The target was a helix-turn-helix protein from Anaerotruncus colihominis, possibly one domain of a longer chain.

Target sequence: MKCDESKFILACNLLEYRLDKHLSQEEMAFRIDLSVTSYAEIERAQVHTNLEILDYISRATGLSPAQLLTPLCQNAPVVSSK

The site lay along a helix bearing Glu26, Glu27, Ala29, Phe30 and Arg31. It ran through the loop of Asp33, Leu34 and Ser35 to Val36, and took in the helical residues Tyr56, Arg59 and Ala60. The binder was a 126-residue nanobody, numbered here sequentially rather than by an antibody scheme.

Starting binder: QVQLVESGGGLVQAGGSLRLSCAVSGRTDDISAYGWFRQAPGKEREFVATIRRRTGATLYADSVKGRFTISRDTAKNMVFLQMNSLKIEDTALYYCAVGSSGLSGPVYSPEEYAYWGQGTQVTVSS

Structure prediction before any mutation:
Amino acid sequence: MKCDESKFILACNLLEYRLDKHLSQEEMAFRIDLSVTSYAEIERAQVHTNLEILDYISRATGLSPAQLLTPLCQNAPVVSSK
Amino acid sequence: QVQLVESGGGLVQAGGSLRLSCAVSGRTDDISAYGWFRQAPGKEREFVATIRRRTGATLYADSVKGRFTISRDTAKNMVFLQMNSLKIEDTALYYCAVGSSGLSGPVYSPEEYAYWGQGTQVTVSS
């Protein structure tokens, strides 16, 4: 399984973290200090995020930026080449 | 280094409303979230609601959703809890709390909040 774009790698890692911790998207968004809509877009790999938001995610999850951008998941979404 | 003073508690009939206020003073520039908790006699401290300072994003305990509204005034460092449709089971000592930018665990856990007020009593009678 390839996760060869950073937004898909991040989305996979966030989904895995959230499900492992038994959190709703609403609670994840609150912990990161984002709107639920903004968080959901990131978790669905629909947007590119920025380094500032990555730092908020890192602080909220305890995962370093490097960990957040390292493929961990065999279930990662397949990246469309379009 | 942060002080919190709650006010607005009192005795109210079931179905009534109260508005709690919390004034936050001291070193407030590291505050990332405000929270309300409550504790009934003989029970552990229970999460009620929390609001982010920057975005205003909120979370509520299921038992108070649709009845309670948390809000804040960041310029005055105040947080509020509007409590409507009060029930006897809402009777408790209500605490205001603040969490820093290092808020890293479950936001409904008291351990995530570094500073606490003394509490204000809310008593709901039938």

Every structure and every effect on binding described here was computed, not measured. Each mutant was made from the best design so far, the incumbent, and compared with it.

## Mutant 1: Tyr108Asn

In the presence of Tyr108Asn, predicted binding appeared essentially unaffected. This CDR3 tyrosine had rested against target Glu27, whereas the shorter asparagine made no lasting contact. Binder Ala57 meanwhile met target Phe30. The tyrosine seemed dispensable in this setting, but the incumbent stayed.

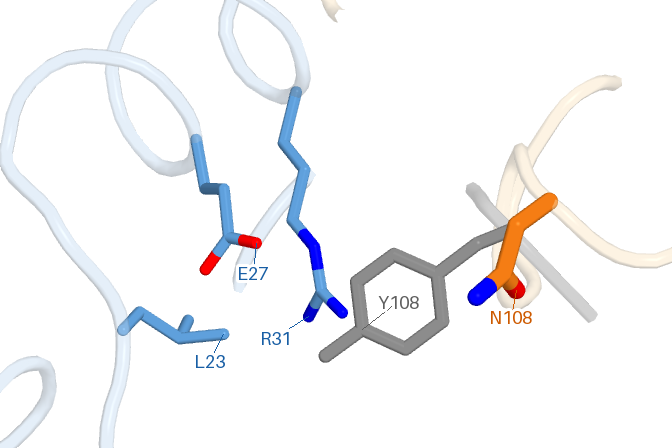
Tyr108Asn beside target Leu23, Glu27 and Arg31, with the old side chain gray, the new one orange and target residues blue. Each close-up shows one of several predicted models, with close polar atoms joined by dashes; the text goes by what most predictions agree on, which may be fewer bonds.

## Mutant 2: Ser104Lys

The binder carrying Ser104Lys showed no real change in predicted affinity. In CDR3, serine had grazed target Arg59 and Ala60, and lysine merely brushed Arg31 instead. Neither engaged the target firmly, and the edit was set aside.

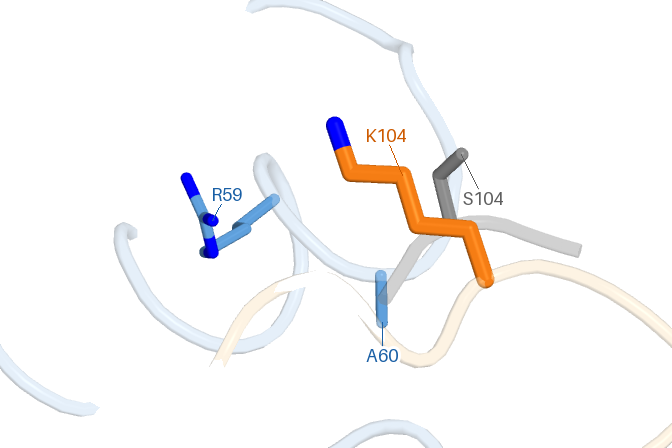
Ser104Lys with target Arg59 and Ala60.

## Mutant 3: Gly102Ile and Pro106Asp

With Gly102Ile and Pro106Asp together in CDR3, computed affinity increased. Isoleucine reached target Arg59, where glycine had no side chain to offer. Aspartate gave up the proline's faint contact with target Glu27 and Arg31, and binder Ala57 settled against target Phe30. The gain could not be assigned to either edit alone, and both were carried forward.

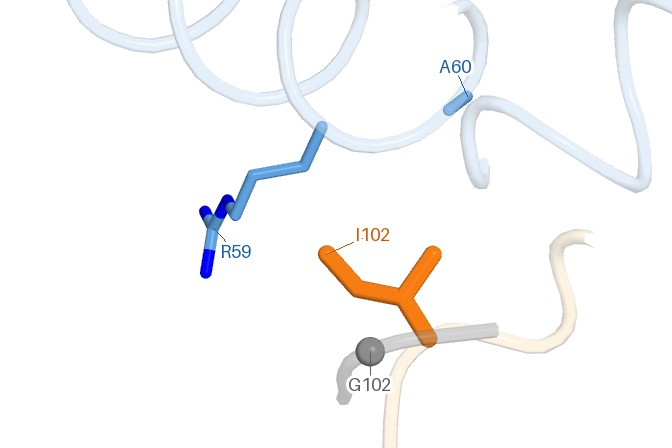
Gly102Ile with target Arg59 and Ala60.

## Mutant 4: Arg54Met and Leu103Ile

When Arg54Met and Leu103Ile were tried, modelled binding dropped steeply. In CDR2, Arg54 had lain against target Asp33 and Tyr56, with a salt bridge to Asp33 and a hydrogen bond to its backbone. In CDR3, Leu103 had touched target Phe30. The mutant could not be placed reliably on the target, so its contacts were unknown. Losing the charge pair was a plausible cause, but the edits were not separated, and both were discarded.

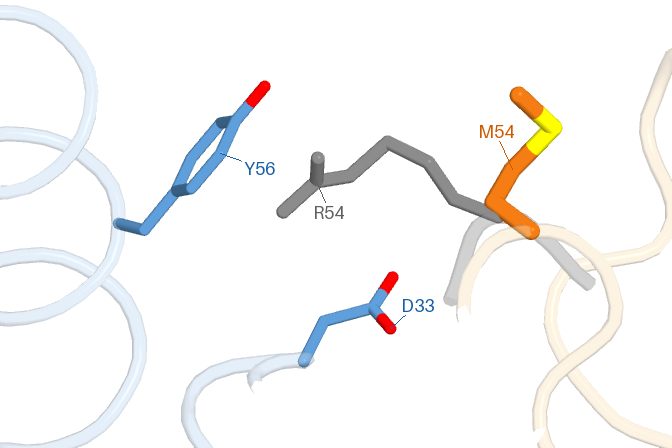
Arg54Met with target Asp33 and Tyr56.

## Mutant 5: Ala57Thr

Introduced into CDR2, Ala57Thr improved the predicted affinity. Alanine had touched only target Phe30. Threonine kept that contact, reached Ala29 and formed a hydrogen bond to the backbone of Leu34. Its methyl and hydroxyl groups probably suited a spot where nonpolar surface bordered exposed backbone. This mutant became the incumbent.

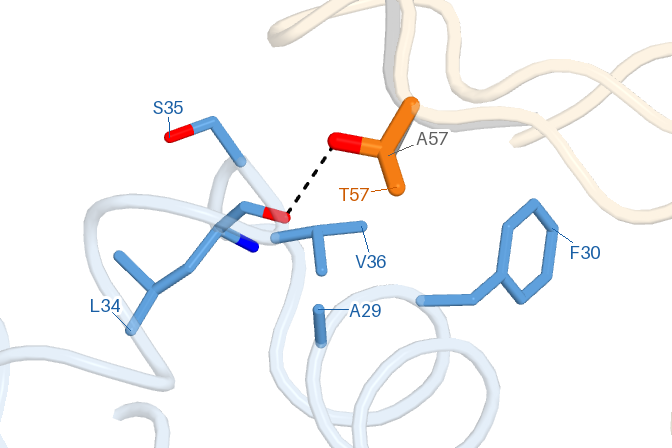
Ala57Thr among target Ala29, Phe30, Leu34, Ser35 and Val36.

## Mutant 6: Asp30Ser

Asp30Ser moved predicted binding in neither direction. This CDR1 position had no stable contact with the target as either residue, so removing its charge apparently mattered little. The incumbent was retained.

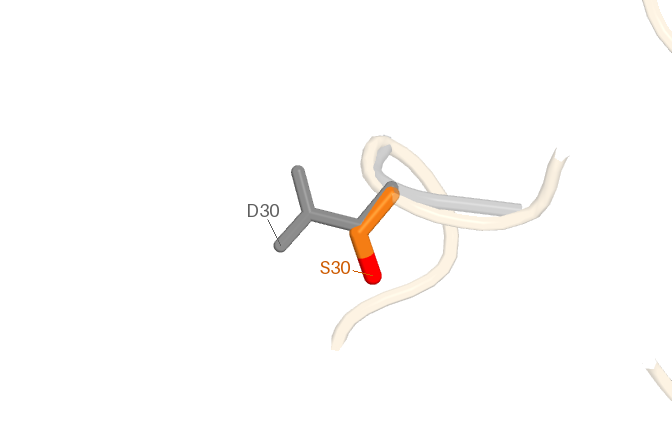
Asp30Ser, with no target residue near enough to be drawn.

## Mutant 7: Ile102Val

With Ile102Val, modelled binding appeared about the same. The CDR3 isoleucine no longer held its contact with target Arg59 in the current incumbent, while valine did lie against that residue. Regaining the contact brought no evident benefit, and isoleucine stayed.

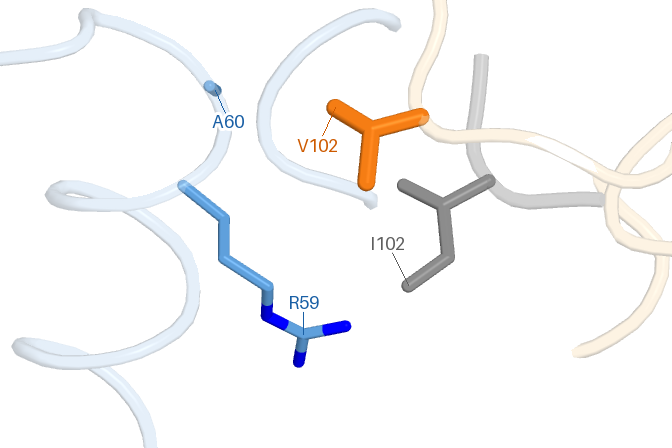
Ile102Val with target Arg59 and Ala60.

## Mutant 8: Arg52Lys

The binder carrying Arg52Lys showed a large loss of predicted affinity. This CDR2 arginine had hydrogen-bonded to the backbone of target Phe30 and Arg31 while lying against Phe30 and Asp33. Lysine kept the packing and the charge but lost those bonds, and a new one from the backbone of binder Gly105 to target Arg31 did not compensate. Arginine's broad guanidinium group can reach neighbouring carbonyls at once, which lysine's amine apparently could not do here. The edit was rejected.

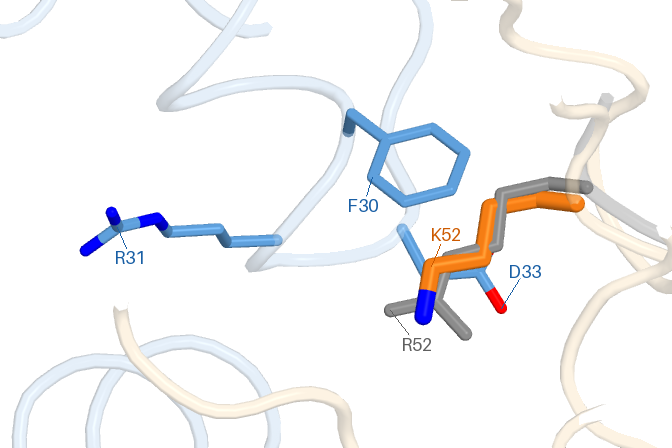
Arg52Lys with target Phe30, Arg31 and Asp33.

## Mutant 9: Arg54Leu

With Arg54Leu, computed affinity decreased sharply. Arginine had supplied the salt bridge to target Asp33, along with packing and hydrogen bonds involving Tyr56 and the Asp33 backbone. Leucine only skimmed Asp33, although binder Gly105 again bonded to target Arg31. A short hydrocarbon seemed a poor partner for this acidic spot, and arginine was kept.

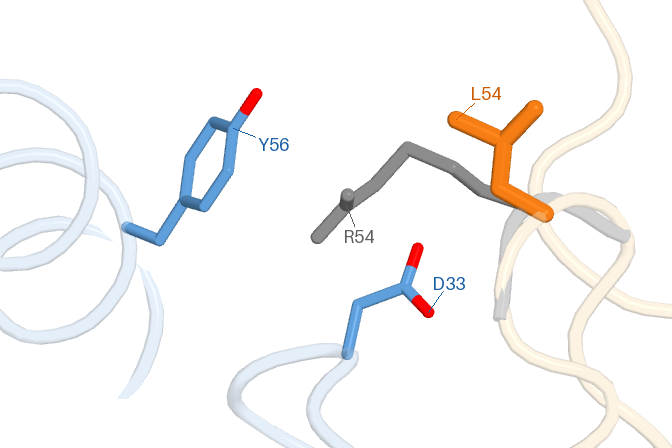
Arg54Leu with target Asp33 and Tyr56.

## Mutant 10: Leu59Ile

When Leu59Ile was tried, modelled binding fell. The CDR2 leucine had spanned target Glu26, Glu27 and Phe30, and isoleucine lost Glu26. The bond from binder Gly105 to target Arg31 appeared here too. Since the two side chains are isomers, the loss pointed to shape, with branching nearer the backbone probably shortening the reach. Leucine remained.

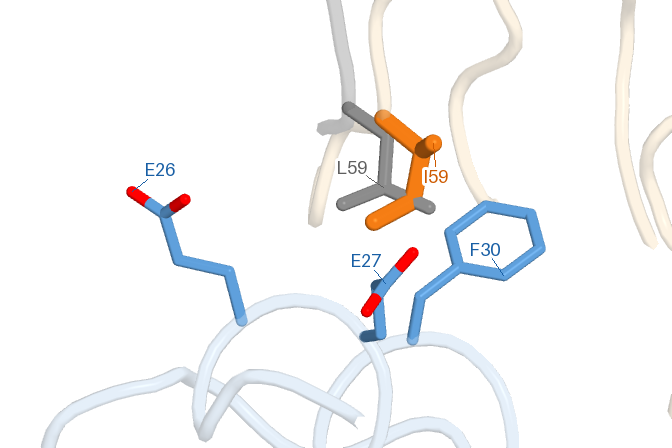
Leu59Ile with target Glu26, Glu27 and Phe30.

## Mutant 11: Thr55Leu

Introduced into CDR2, Thr55Leu severely compromised the predicted affinity. Threonine had hydrogen-bonded to target Asp33 and nestled against Asp33 and Leu34. Leucine retained only Leu34, and binder Thr57 lost touch with target Ala29. The missing hydroxyl and the added bulk may both have contributed, and the edit was dropped.

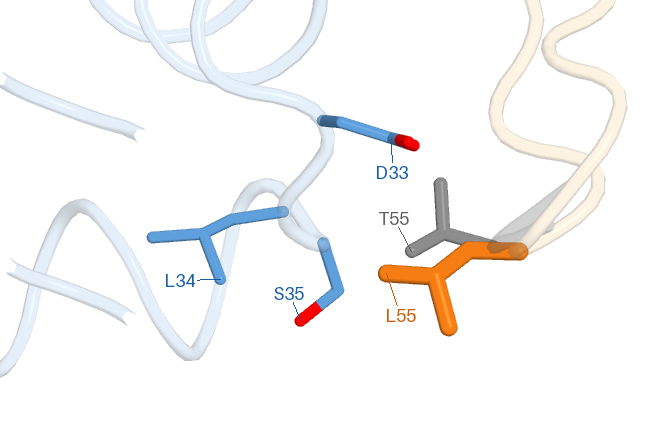
Thr55Leu with target Asp33, Leu34 and Ser35.

## Mutant 12: Ile102Leu

Ile102Leu left predicted binding about level. Neither isomer kept a persistent contact with the target from this CDR3 position. Together with the valine result, this suggested little preference among branched hydrocarbons here. The incumbent stood.

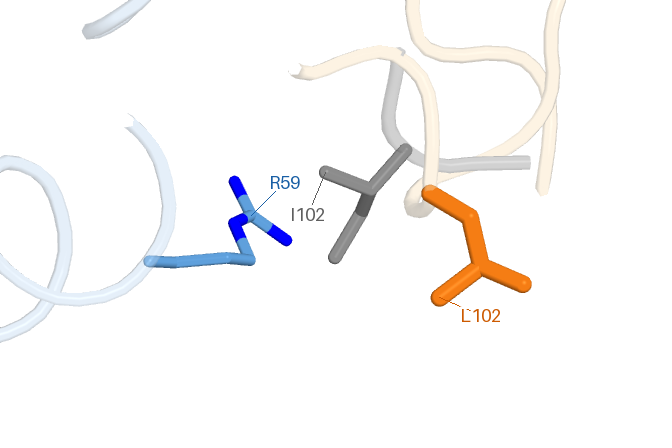
Ile102Leu near target Arg59.

## Mutant 13: Gly105Leu

In the presence of Gly105Leu, computed binding appeared largely unchanged. The CDR3 glycine had only grazed target Arg31. Leucine formed a hydrogen bond to it through its own backbone, and binder Leu103 met target Arg59. The added contacts did not explain the flat result, and the edit was not adopted.

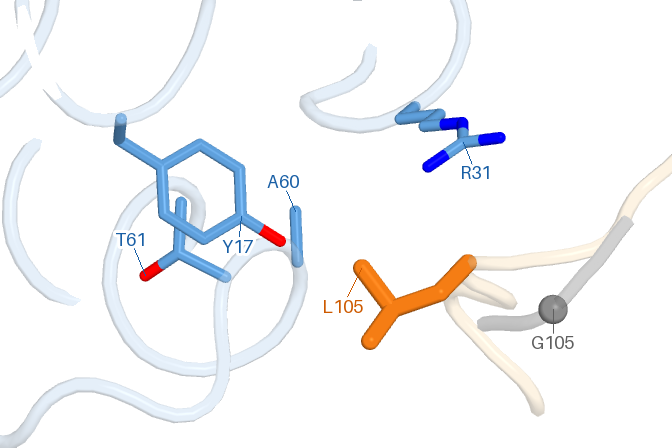
Gly105Leu with target Tyr17, Arg31, Ala60 and Thr61.

## Mutant 14: Leu59Phe

The binder carrying Leu59Phe showed a loss of predicted affinity. Like isoleucine, phenylalanine kept target Glu27 and Phe30 but lost Glu26. Contact with target Leu34 also passed from binder Thr55 to Thr57. A larger nonpolar group evidently could not replace leucine's fit, and the incumbent stayed.

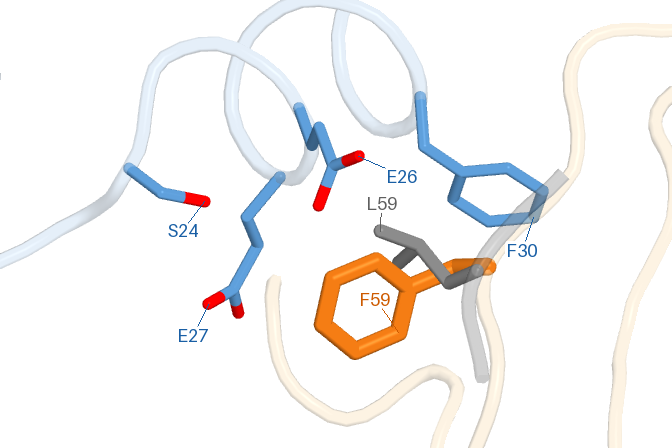
Leu59Phe with target Ser24, Glu26, Glu27 and Phe30.

## Mutant 15: Thr57Ile

With Thr57Ile, modelled affinity decreased greatly. Isoleucine touched target Phe30, Leu34 and Ser35, but gave up Ala29 and the hydrogen bond to the Leu34 backbone. Binder Thr55 also lost its contact with Leu34. Alanine and isoleucine had now both ranked below threonine, which suggested that the hydroxyl mattered more than extra nonpolar surface. Threonine was retained.

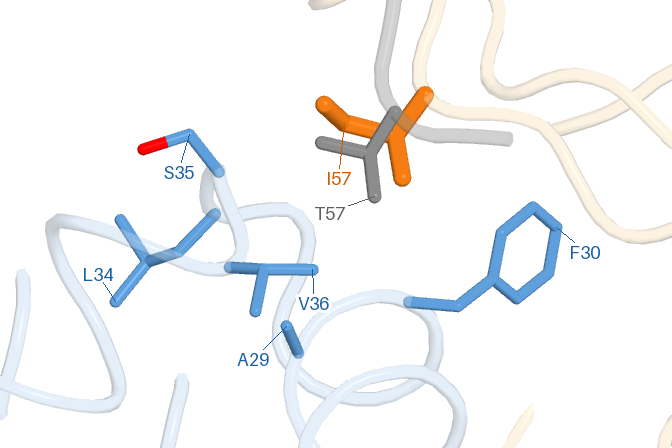
Thr57Ile among target Ala29, Phe30, Leu34, Ser35 and Val36.

## Mutant 16: Arg54Tyr

When Arg54Tyr was tried, predicted binding dropped heavily. Tyrosine preserved none of the arginine's interactions with target Asp33 and Tyr56 and formed no stable replacements. Size and a hydroxyl were apparently no substitute for a flexible, positively charged side chain, so the edit was discarded.

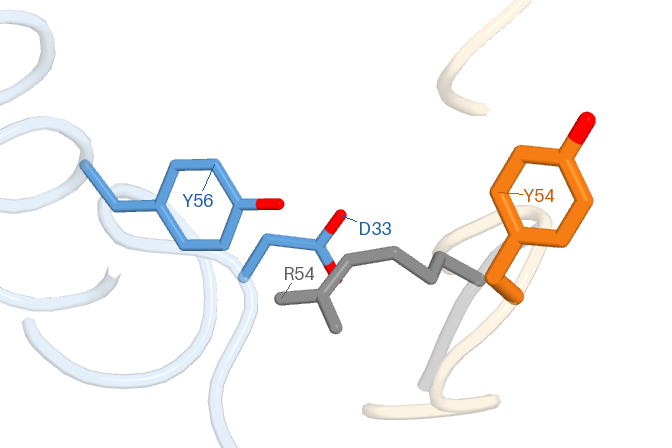
Arg54Tyr with target Asp33 and Tyr56.

## Mutant 17: Leu59Ser

Introduced into the binder, Leu59Ser badly compromised the computed affinity. Serine lost target Glu26 and Glu27, keeping only Phe30, and the binder shifted on the target. Binder Arg54 and Thr55 gained backbone hydrogen bonds to target Asp33, but the Arg54 salt bridge broke. Binder Thr57 lost both target Ala29 and its bond to Leu34. Leucine, which was kept, seemed to brace CDR2 for these other interactions.

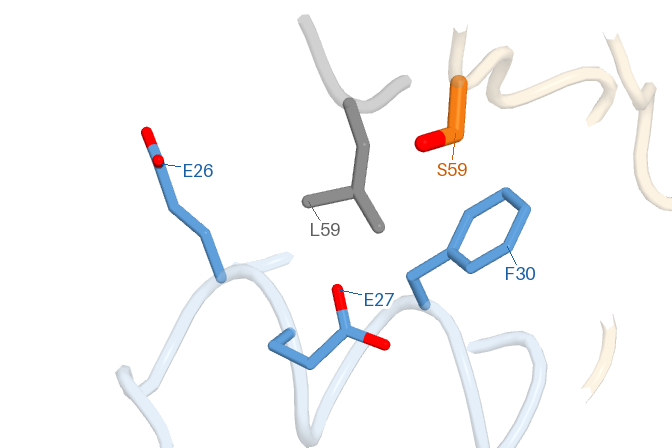
Leu59Ser with target Glu26, Glu27 and Phe30.

## Mutant 18: Val107Pro

Val107Pro moved predicted binding upward. The CDR3 valine had rested against target Phe30, and proline extended the contact to Arg31. Its compact ring probably fitted this helical surface more closely and may also have stiffened the loop. This mutant became the incumbent.

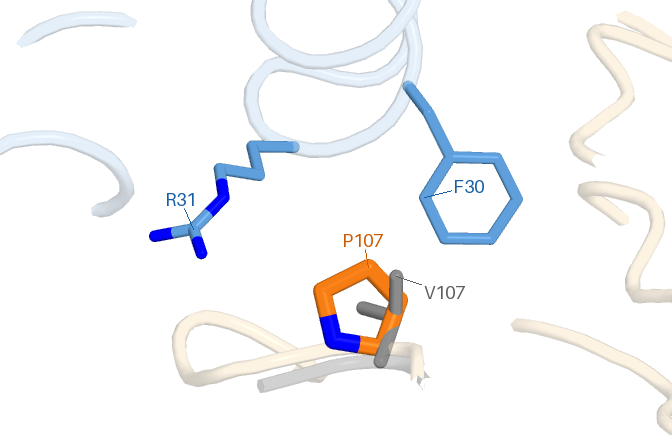
Val107Pro with target Phe30 and Arg31.

## Mutant 19: Pro107Lys

In the presence of Pro107Lys, modelled binding appeared diminished. Lysine kept target Phe30 but, like valine, missed Arg31. Binder Tyr108 lost its packing against target Glu27, although binder Arg54 regained a hydrogen bond to target Tyr56. Greater flexibility, and perhaps a positive charge near Arg31, may have counted against lysine. Proline stayed.

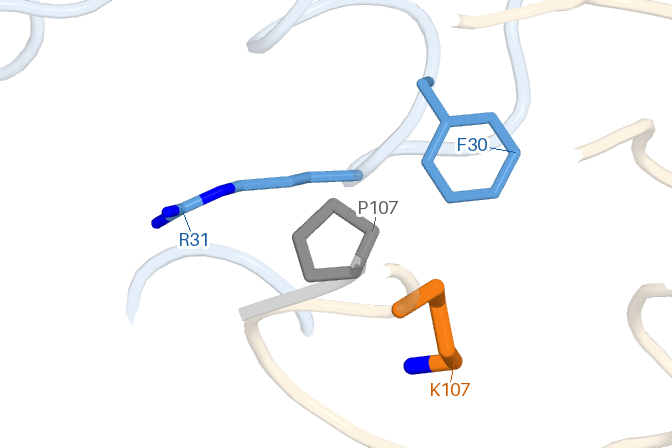
Pro107Lys with target Phe30 and Arg31.

## The resulting design

The best design was mutant 18, which carried Ala57Thr, Gly102Ile, Pro106Asp and Val107Pro. It was predicted to bind far better than the starting nanobody, with a confidently modelled interface.

Final binder: QVQLVESGGGLVQAGGSLRLSCAVSGRTDDISAYGWFRQAPGKEREFVATIRRRTGTTLYADSVKGRFTISRDTAKNMVFLQMNSLKIEDTALYYCAVGSSILSGDPYSPEEYAYWGQGTQVTVSS

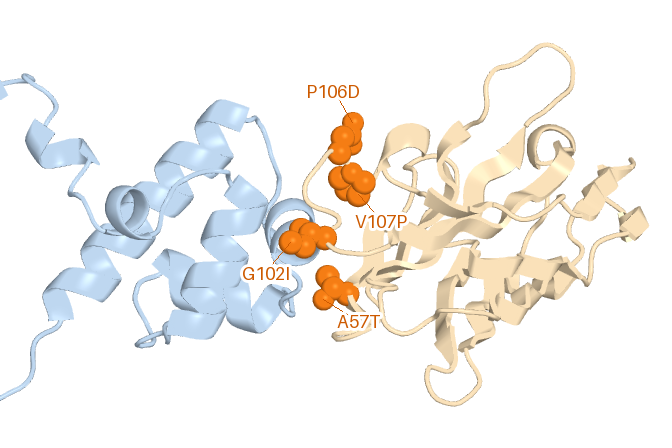
The final complex, with the target pale blue, the binder pale orange and side chains that differ from the start as orange spheres.

## What the target wanted

The predictions favored a binder that surrounded target Phe30 and supplied polar partners to the adjoining loop. Binder Thr50, Arg52, Thr57, Leu59 and Pro107 all met Phe30, and CDR2 carried most of the interface. It needed arginine at 52 for the target backbone at Phe30 and Arg31, and arginine at 54 for the salt bridge to Asp33. Small hydroxyl-bearing threonines were favored at 55, for target Asp33, and at 57, for the Leu34 backbone. Leucine fitted best at 59, where it spanned target Glu26, Glu27 and Phe30.

In CDR3, the predictions favored proline at 107, against target Phe30 and Arg31. Binder Tyr108 ended up hydrogen-bonded to target Glu27, though its earlier replacement had cost little. Ile102 and Asp106 were favored only as a pair, and single edits at binder positions 30, 102, 104 and 105 made little difference.

The changes to avoid, by these predictions, were lysine at 52 or 107, uncharged residues at 54, larger hydrocarbons in place of the threonines at 55 and 57, and a smaller, bulkier or differently branched side chain at 59.